Nanobody substitutions against L-rhamnose mutarotase

Target, L-rhamnose mutarotase from the Terrabacteria group: MKIGLHTRLKPGAEERYEEYHRAVWPEVLEGIRRVGISKYVIFRDGLDLFHFIECDDYDHAIAELARSPLNQKWEAEMAPMTTVAHDFSGKGSDRMSLIFEL

Starting nanobody, numbered sequentially along the chain: EVQLLESGGGEVQPGGSLRLSCAASGFTISKYAVSWYRQAPGKQREWVSTISIYGTTLYAESVKGRFTISRDNAKNTLYLQMSSLRAEDTAVYYCARFQFIITRGSAREDTVWGQGTLVTVKP

Predicted starting complex, target first:
């Protein structure tokens, strides 16, 4: 399944956010792979962030990540940089509609 | 040329201490997440510790409270202070630099490994 997310940065956080993502903690990457996420892409346009995720079961992947202490630590370091964060609650407040696929 | 060179390994008694160093060249160590890994004979390489670009430290559960990762940006060097050493800590220790190389439309994982330094904790 293909998932699109929209999150948003605080003004001035752009460079710091990109620096974190050039050197994502290897253990975080392994955690993402372990929950069945096969692709994760982030695009930035100004303060807006657009996430593309490919996985078999997104609700399962998010539930597992929400319980992960390592993911919680990573998200705590992201939180000061965002005005709209990734929603791990399962409510999908960050989800975009898929409208086309080729 | 990007290189990592480990040093400071040796033999030590159980309960002893060692400090490993990893000298970096060809890049600025503070711009990357840098890590220690280890590989015991006959085992897979395992993660030990990471220091993030902004100084957050992470440890494998097996070493937490006994090992301390740090870096000296002026010397461009990563350290691992090991204490309360046990026989199961015997391994070749590697430092690693991790990054993604981002181009327009793709990203590639790029990990640089050192050659390793042997730590032997006597039985």
């Amino acid at each position: 399944m293909k998932i699109g997310l929209h999150t948003r940065l605080k003004p001035g956080a752009e460079e710091r956010y990109e620096e974190y993502h050039r050197a994502v903690w290897p253990e975080v990457l392994e955690g993402i792979r372990r929950v069945g996420i096969s692709k994760y892409v982030i695009f930035r346009d100004g303060l807006d962030l657009f996430h593309f995720i490919e996985c078999d079961d997104y609700d399962h992947a998010i539930a597992e990540l929400a319980r992960s202490p390592l993911n919680q630590k990573w998200e705590a370091e992201m939180a000061p940089m965002t005005t709209v964060a990734h929603d791990f609650s399962g409510k999908g407040s960050d989800r975009m509609s898929l409208i086309f696929e080729l | 040329e990007v290189q990592l060179l480990e040093s400071g390994g040796g033999e030590v008694q159980p309960g002893g201490s060692l400090r490993l160093s990893c000298a970096a060249s060809g890049f600025t160590i503070s711009k990357y997440a840098v890590s220690w890994y280890r590989q015991a004979p006959g085992k897979q390489r395992e993660w030990v510790s990471t220091i993030s670009i902004y100084g957050t430290t992470l440890y494998a559960e097996s070493v937490k409270g006994r090992f301390t990762i740090s870096r000296d940006n002026a010397k461009n060097t990563l350290y691992l202070q090991m204490s309360s050493l046990r026989a199961e800590d015997t391994a070749v220790y590697y430092c690693a630099r991790f990054q993604f190389i981002i181009t327009r439309g793709s990203a590639r994982e790029d990990t640089v490994w050192g050659q390793g330094t042997l730590v032997t904790v006597k039985p």

The target site is mostly helical, with Val24 and Trp25 in a loop. The binder's CDR2 lies against Trp25 and nearby helices, its CDR3 reaches target Arg22, Pro26, Leu29 and Arg33, and its framework Trp47 meets target Glu27.

All structures and binding outcomes here are predictions, with no measurements behind them. Each step makes substitutions in the current lead, the best binder so far.

1. Can you tell me whether phenylalanine 98 to tyrosine improves affinity? Result: No, predicted affinity is steady. Either ring at this CDR3 position rests against target Pro26 and Leu29, and the added hydroxyl finds no partner. The starting design remains the current lead.

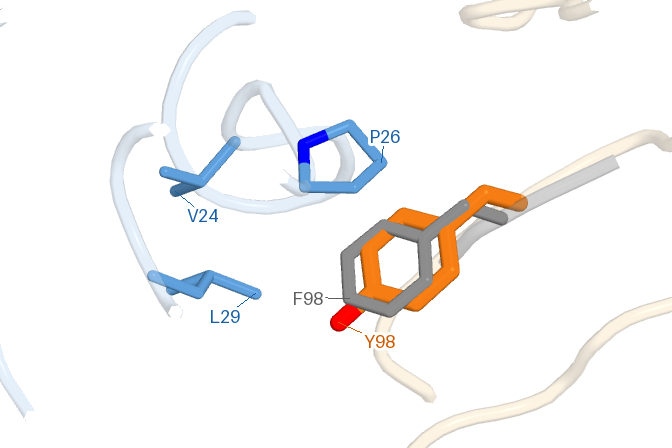
Phenylalanine 98 to tyrosine, with the old side chain gray, the new one orange, and target Val24, Pro26 and Leu29 blue. Only one of the repeated predictions is pictured each time, with dashes for its possible hydrogen bonds; the description keeps to bonds found in a majority of the models.

2. Does leucine 58 to tryptophan, with phenylalanine 100 to aspartate, strengthen binding? Result: No, predicted binding gets far weaker. In the current lead, CDR2 Leu58 contacts target Trp25, Leu70 and Lys73, while CDR3 Phe100 touches target Leu29 and shares a backbone hydrogen bond with target Arg22. The variant cannot be placed reliably. Extra bulk or a charge on a nonpolar surface could be responsible.

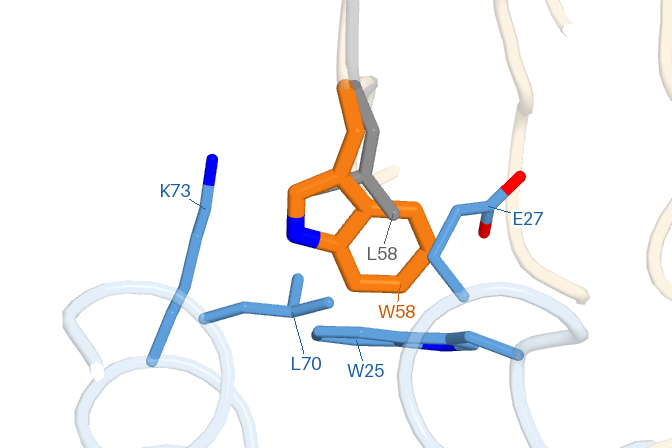
Leucine 58 to tryptophan, overlaid on the earlier pose, with target Trp25, Leu70 and Lys73.

3. If tyrosine 54 were changed to aspartate, would binding suffer? Result: Yes, predicted binding would suffer greatly. Tyr54 in CDR2 lies against target Arg16 and Tyr20 and hydrogen-bonds to target Glu19. The variant has no dependable binding geometry. Aspartate probably gives up the ring's packing and brings a negative charge near Glu19.

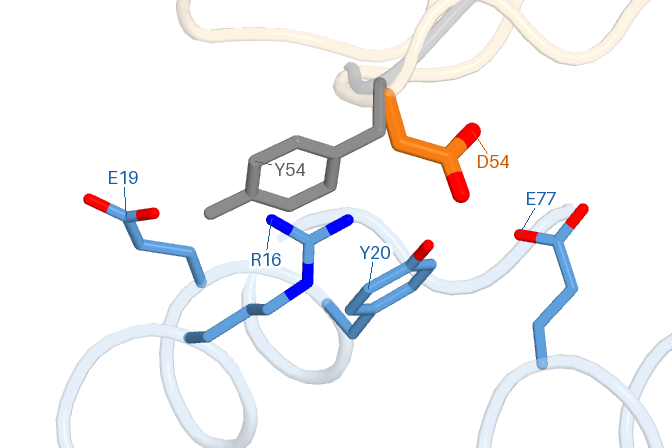
Tyrosine 54 to aspartate, overlaid on the earlier pose, with target Arg16, Glu19 and Tyr20.

4. Is threonine 56 to histidine worth synthesizing for tighter binding? Result: No, it is predicted to bind far worse. Thr56 in CDR2 sits against target Trp25 and hydrogen-bonds to target Glu77. With histidine, no convincing complex emerges, perhaps because the ring is too large for this space.

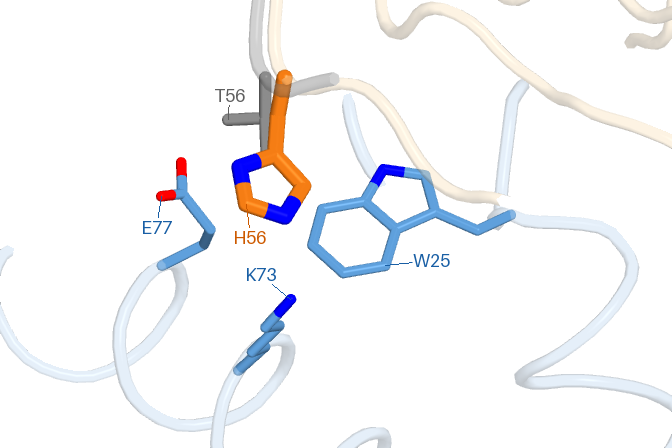
Threonine 56 to histidine, with target Trp25, Lys73 and Glu77.

5. Is the alanine 33 to threonine variant predicted to bind more strongly? Result: Yes, it appears to. Ala33 in CDR1 only grazes target Ala23, whereas threonine hydrogen-bonds to that residue's backbone, which likely explains the gain. This variant becomes the current lead.

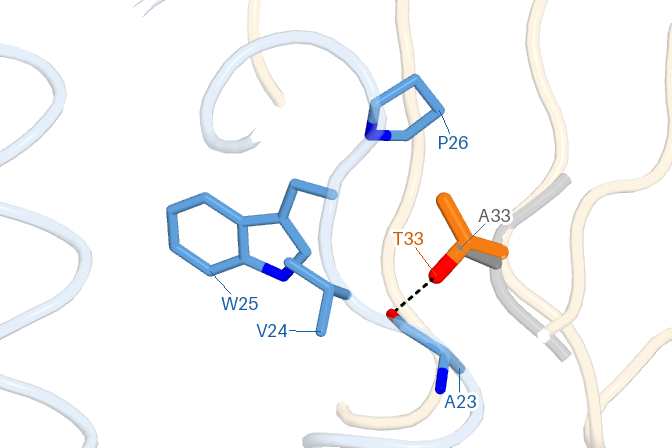
Alanine 33 to threonine, with target Ala23 through Pro26.

6. Can you tell me whether serine 30 to asparagine, with serine 52 to glycine, improves affinity? Result: Yes, predicted affinity improves. Position 30 in CDR1 makes no lasting contact either way. In CDR2, glycine gives up most of serine's contact with target Trp25, while binder Thr33 now nestles against target Ala23 and Trp25. The freed space may allow a closer fit, but neither substitution is tested alone. Both are carried forward.

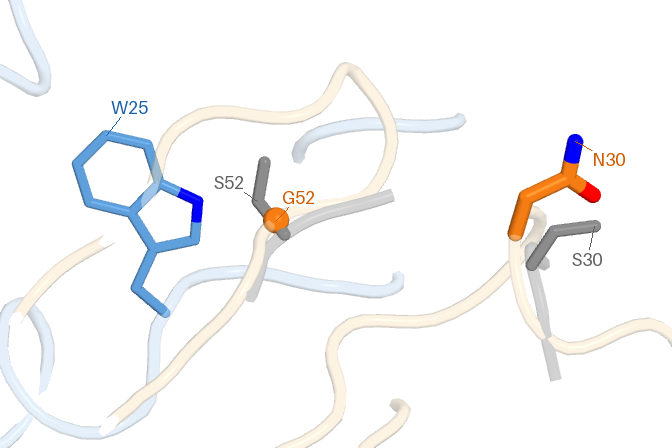
Serine 52 to glycine and serine 30 to asparagine, with target Trp25.

7. Does glycine 52 to glutamine, with leucine 58 to methionine, strengthen binding? Result: No, modelled binding gets much weaker. Gln52 reaches target Tyr20 and Trp25, Met58 keeps leucine's partners, and binder Thr56 gains packing against target Glu77. Binder Thr33, however, loses its contact with Trp25. Crowding by glutamine is plausible, though methionine may share the blame.

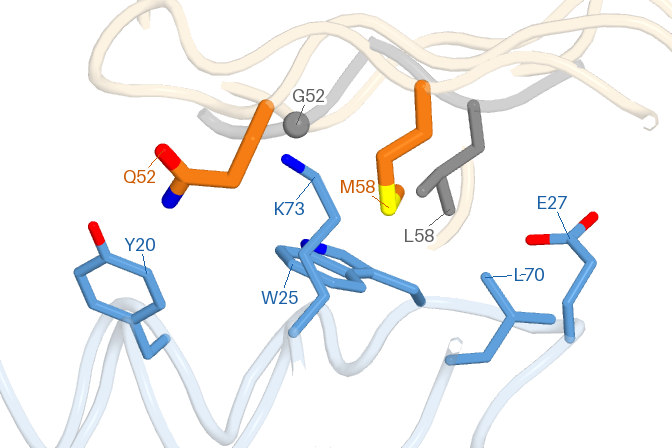
Glycine 52 to glutamine and leucine 58 to methionine, with target Tyr20, Trp25, Leu70 and Lys73.

8. If threonine 33 were changed to serine, would binding suffer? Result: No, it is expected to hold steady. Serine loses the packing against target Ala23 and Trp25 but hydrogen-bonds to the backbones of target Ala23 and Val24. The shared hydroxyl seems to be what matters. Thr33 stays.

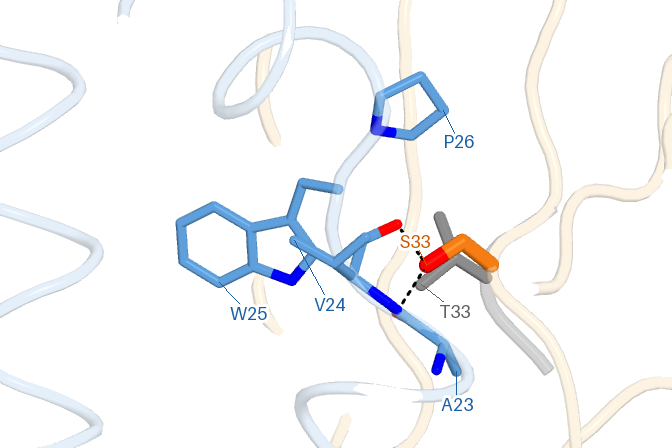
Threonine 33 to serine, with target Ala23 through Pro26.

9. Is threonine 56 to glutamine, with leucine 58 to methionine, worth synthesizing for tighter binding? Result: No, it is predicted to bind worse. Gln56 retains the contacts with target Trp25 and Glu77 and adds a hydrogen bond to target Tyr20, while Met58 touches the same residues as leucine. These contacts do not explain the loss.

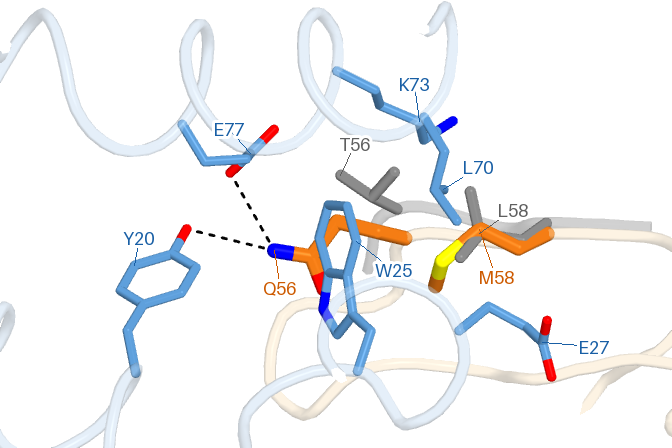
Threonine 56 to glutamine and leucine 58 to methionine, with target Tyr20, Trp25, Leu70 and Glu77.

10. Is isoleucine 53 to tryptophan, with phenylalanine 100 to tyrosine, predicted to give stronger binding? Result: No, it appears weaker. Trp53 in CDR2 keeps isoleucine's contact with target Glu19 and adds target Ala23. Tyr100 meets target Arg22 and Leu29 just as phenylalanine does. The contacts leave the cause unclear.

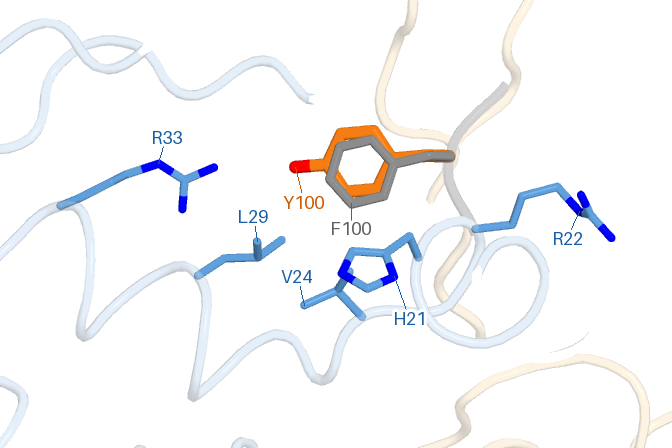
Phenylalanine 100 to tyrosine, with target Arg22, Val24 and Leu29.

11. Can you tell me whether tyrosine 54 to phenylalanine improves affinity? Result: No, computed affinity is steady. Phenylalanine loses the hydrogen bond to target Glu19 but lies against target Arg16, Glu19 and Tyr20. Together with step 3, this suggests that the ring matters more than its hydroxyl. Tyr54 stays.

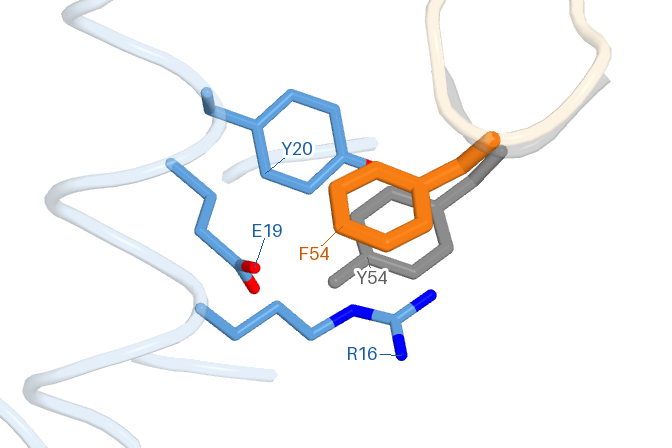
Tyrosine 54 to phenylalanine, with target Arg16, Glu19 and Tyr20.

12. Does threonine 56 to tryptophan strengthen binding? Result: No, predicted binding gets far weaker. Threonine fits beside target Trp25 and Glu77, whereas the variant finds no credible placement. As with histidine, a bulky ring probably lacks room.

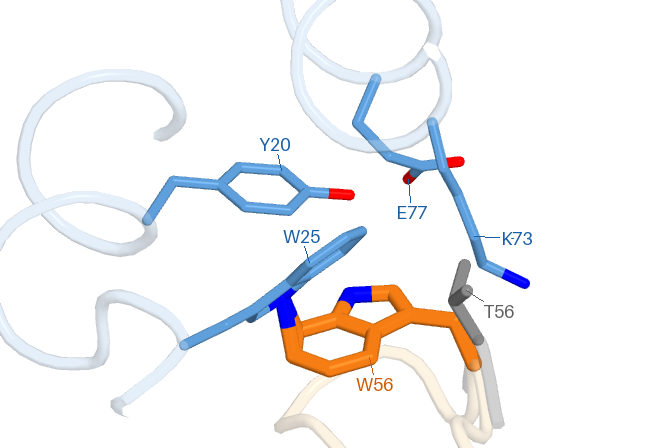
Threonine 56 to tryptophan, with target Tyr20, Trp25 and Glu77.

13. If tyrosine 32 were changed to phenylalanine, would binding suffer? Result: No, it is predicted to hold steady. Neither residue at this CDR1 position keeps a contact with the target, so the hydroxyl presumably adds little. Tyr32 stays.

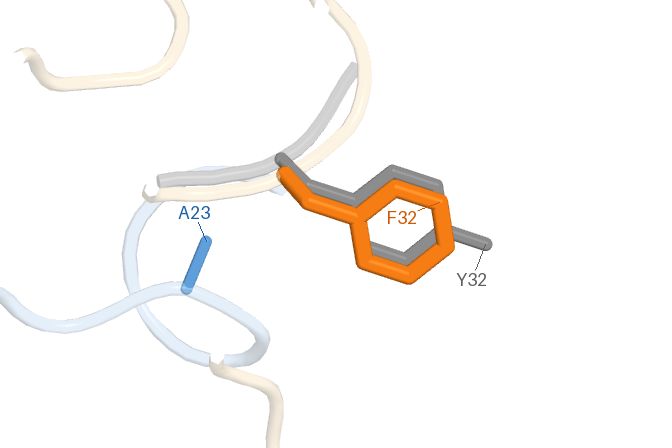
Tyrosine 32 to phenylalanine, with target Ala23.

14. Is threonine 56 to arginine, with glutamate 109 to tyrosine, worth synthesizing for tighter binding? Result: No, it is expected to bind far worse. Tyrosine cannot keep the salt bridge from CDR3 Glu109 to target Arg33, and arginine is much longer than the threonine beside target Trp25 and Glu77. The variant's position on the target is uncertain, and either substitution could be at fault.

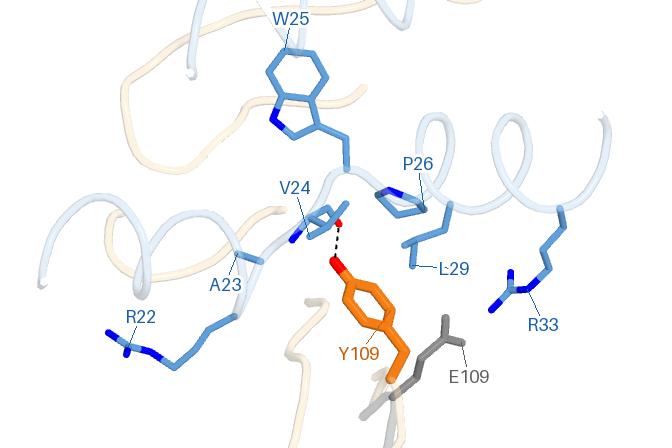
Glutamate 109 to tyrosine, with target Pro26, Leu29 and Arg33.

15. Is the phenylalanine 100 to isoleucine variant predicted to bind more strongly? Result: Yes, it appears to. Isoleucine keeps the backbone hydrogen bond and packing with target Arg22 and trades target Leu29 for Val24. Binder Glu109 now touches Leu29, and binder Ile53 takes over from Thr33 in packing against target Ala23. The smaller, branched side chain may fit the target loop better. This variant becomes the current lead.

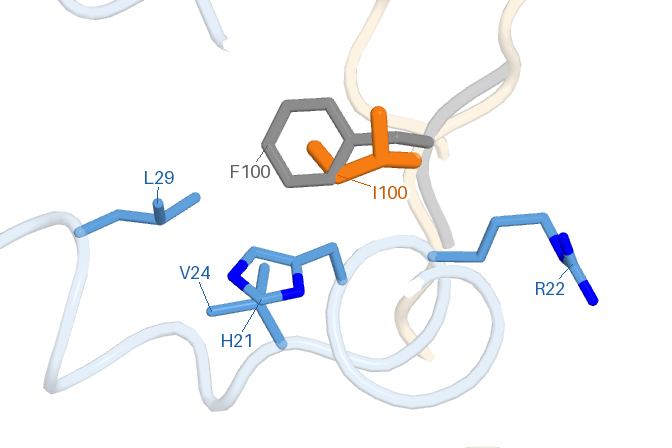
Phenylalanine 100 to isoleucine, with target Arg22, Val24 and Leu29.

16. Can you tell me whether threonine 33 to isoleucine improves affinity? Result: No, predicted affinity drops. Isoleucine touches target Ala23 through Pro26 but loses the hydrogen bond to the Ala23 backbone. Binder Ile100 and Glu109 also lose their contacts with target Val24 and Leu29, respectively. Nonpolar contact seems a poor replacement for the hydroxyl, and Thr33 stays.

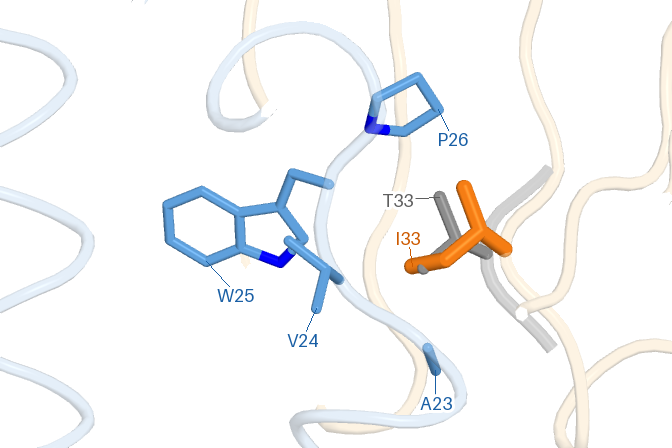
Threonine 33 to isoleucine, with target Ala23 through Pro26.

The best design comes from step 15 and is predicted to bind far better than the start. It carries serine 30 to asparagine, alanine 33 to threonine, serine 52 to glycine and phenylalanine 100 to isoleucine.

Final nanobody: EVQLLESGGGEVQPGGSLRLSCAASGFTINKYTVSWYRQAPGKQREWVSTIGIYGTTLYAESVKGRFTISRDNAKNTLYLQMSSLRAEDTAVYYCARFQIIITRGSAREDTVWGQGTLVTVKP

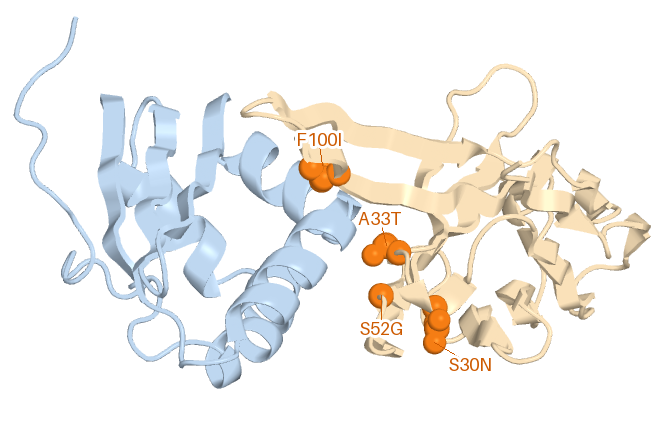
The final complex, with the target pale blue, the binder pale orange, and side chains that differ from the start as orange spheres.

Against this target, the predictions favor a small hydroxyl-bearing residue at binder position 33 to bond with the target's Ala23 backbone. They favor an aromatic ring at 54 against target Arg16 and Tyr20, compact threonine at 56 beside target Trp25 and Glu77, and isoleucine over phenylalanine at 100. Either phenylalanine or tyrosine serves at 98. Glycine at 52 and leucine at 58 appear to suit the space around target Trp25, though that evidence comes only from paired substitutions.

The modelled interface also includes hydrogen bonds from binder Trp47 and Thr50 to target Glu27, and a salt bridge from binder Glu109 to target Arg33, none tested alone. The predictions argue against bulky residues at 56, aspartate at 54 and isoleucine at 33, and against assuming that more contacts mean tighter binding.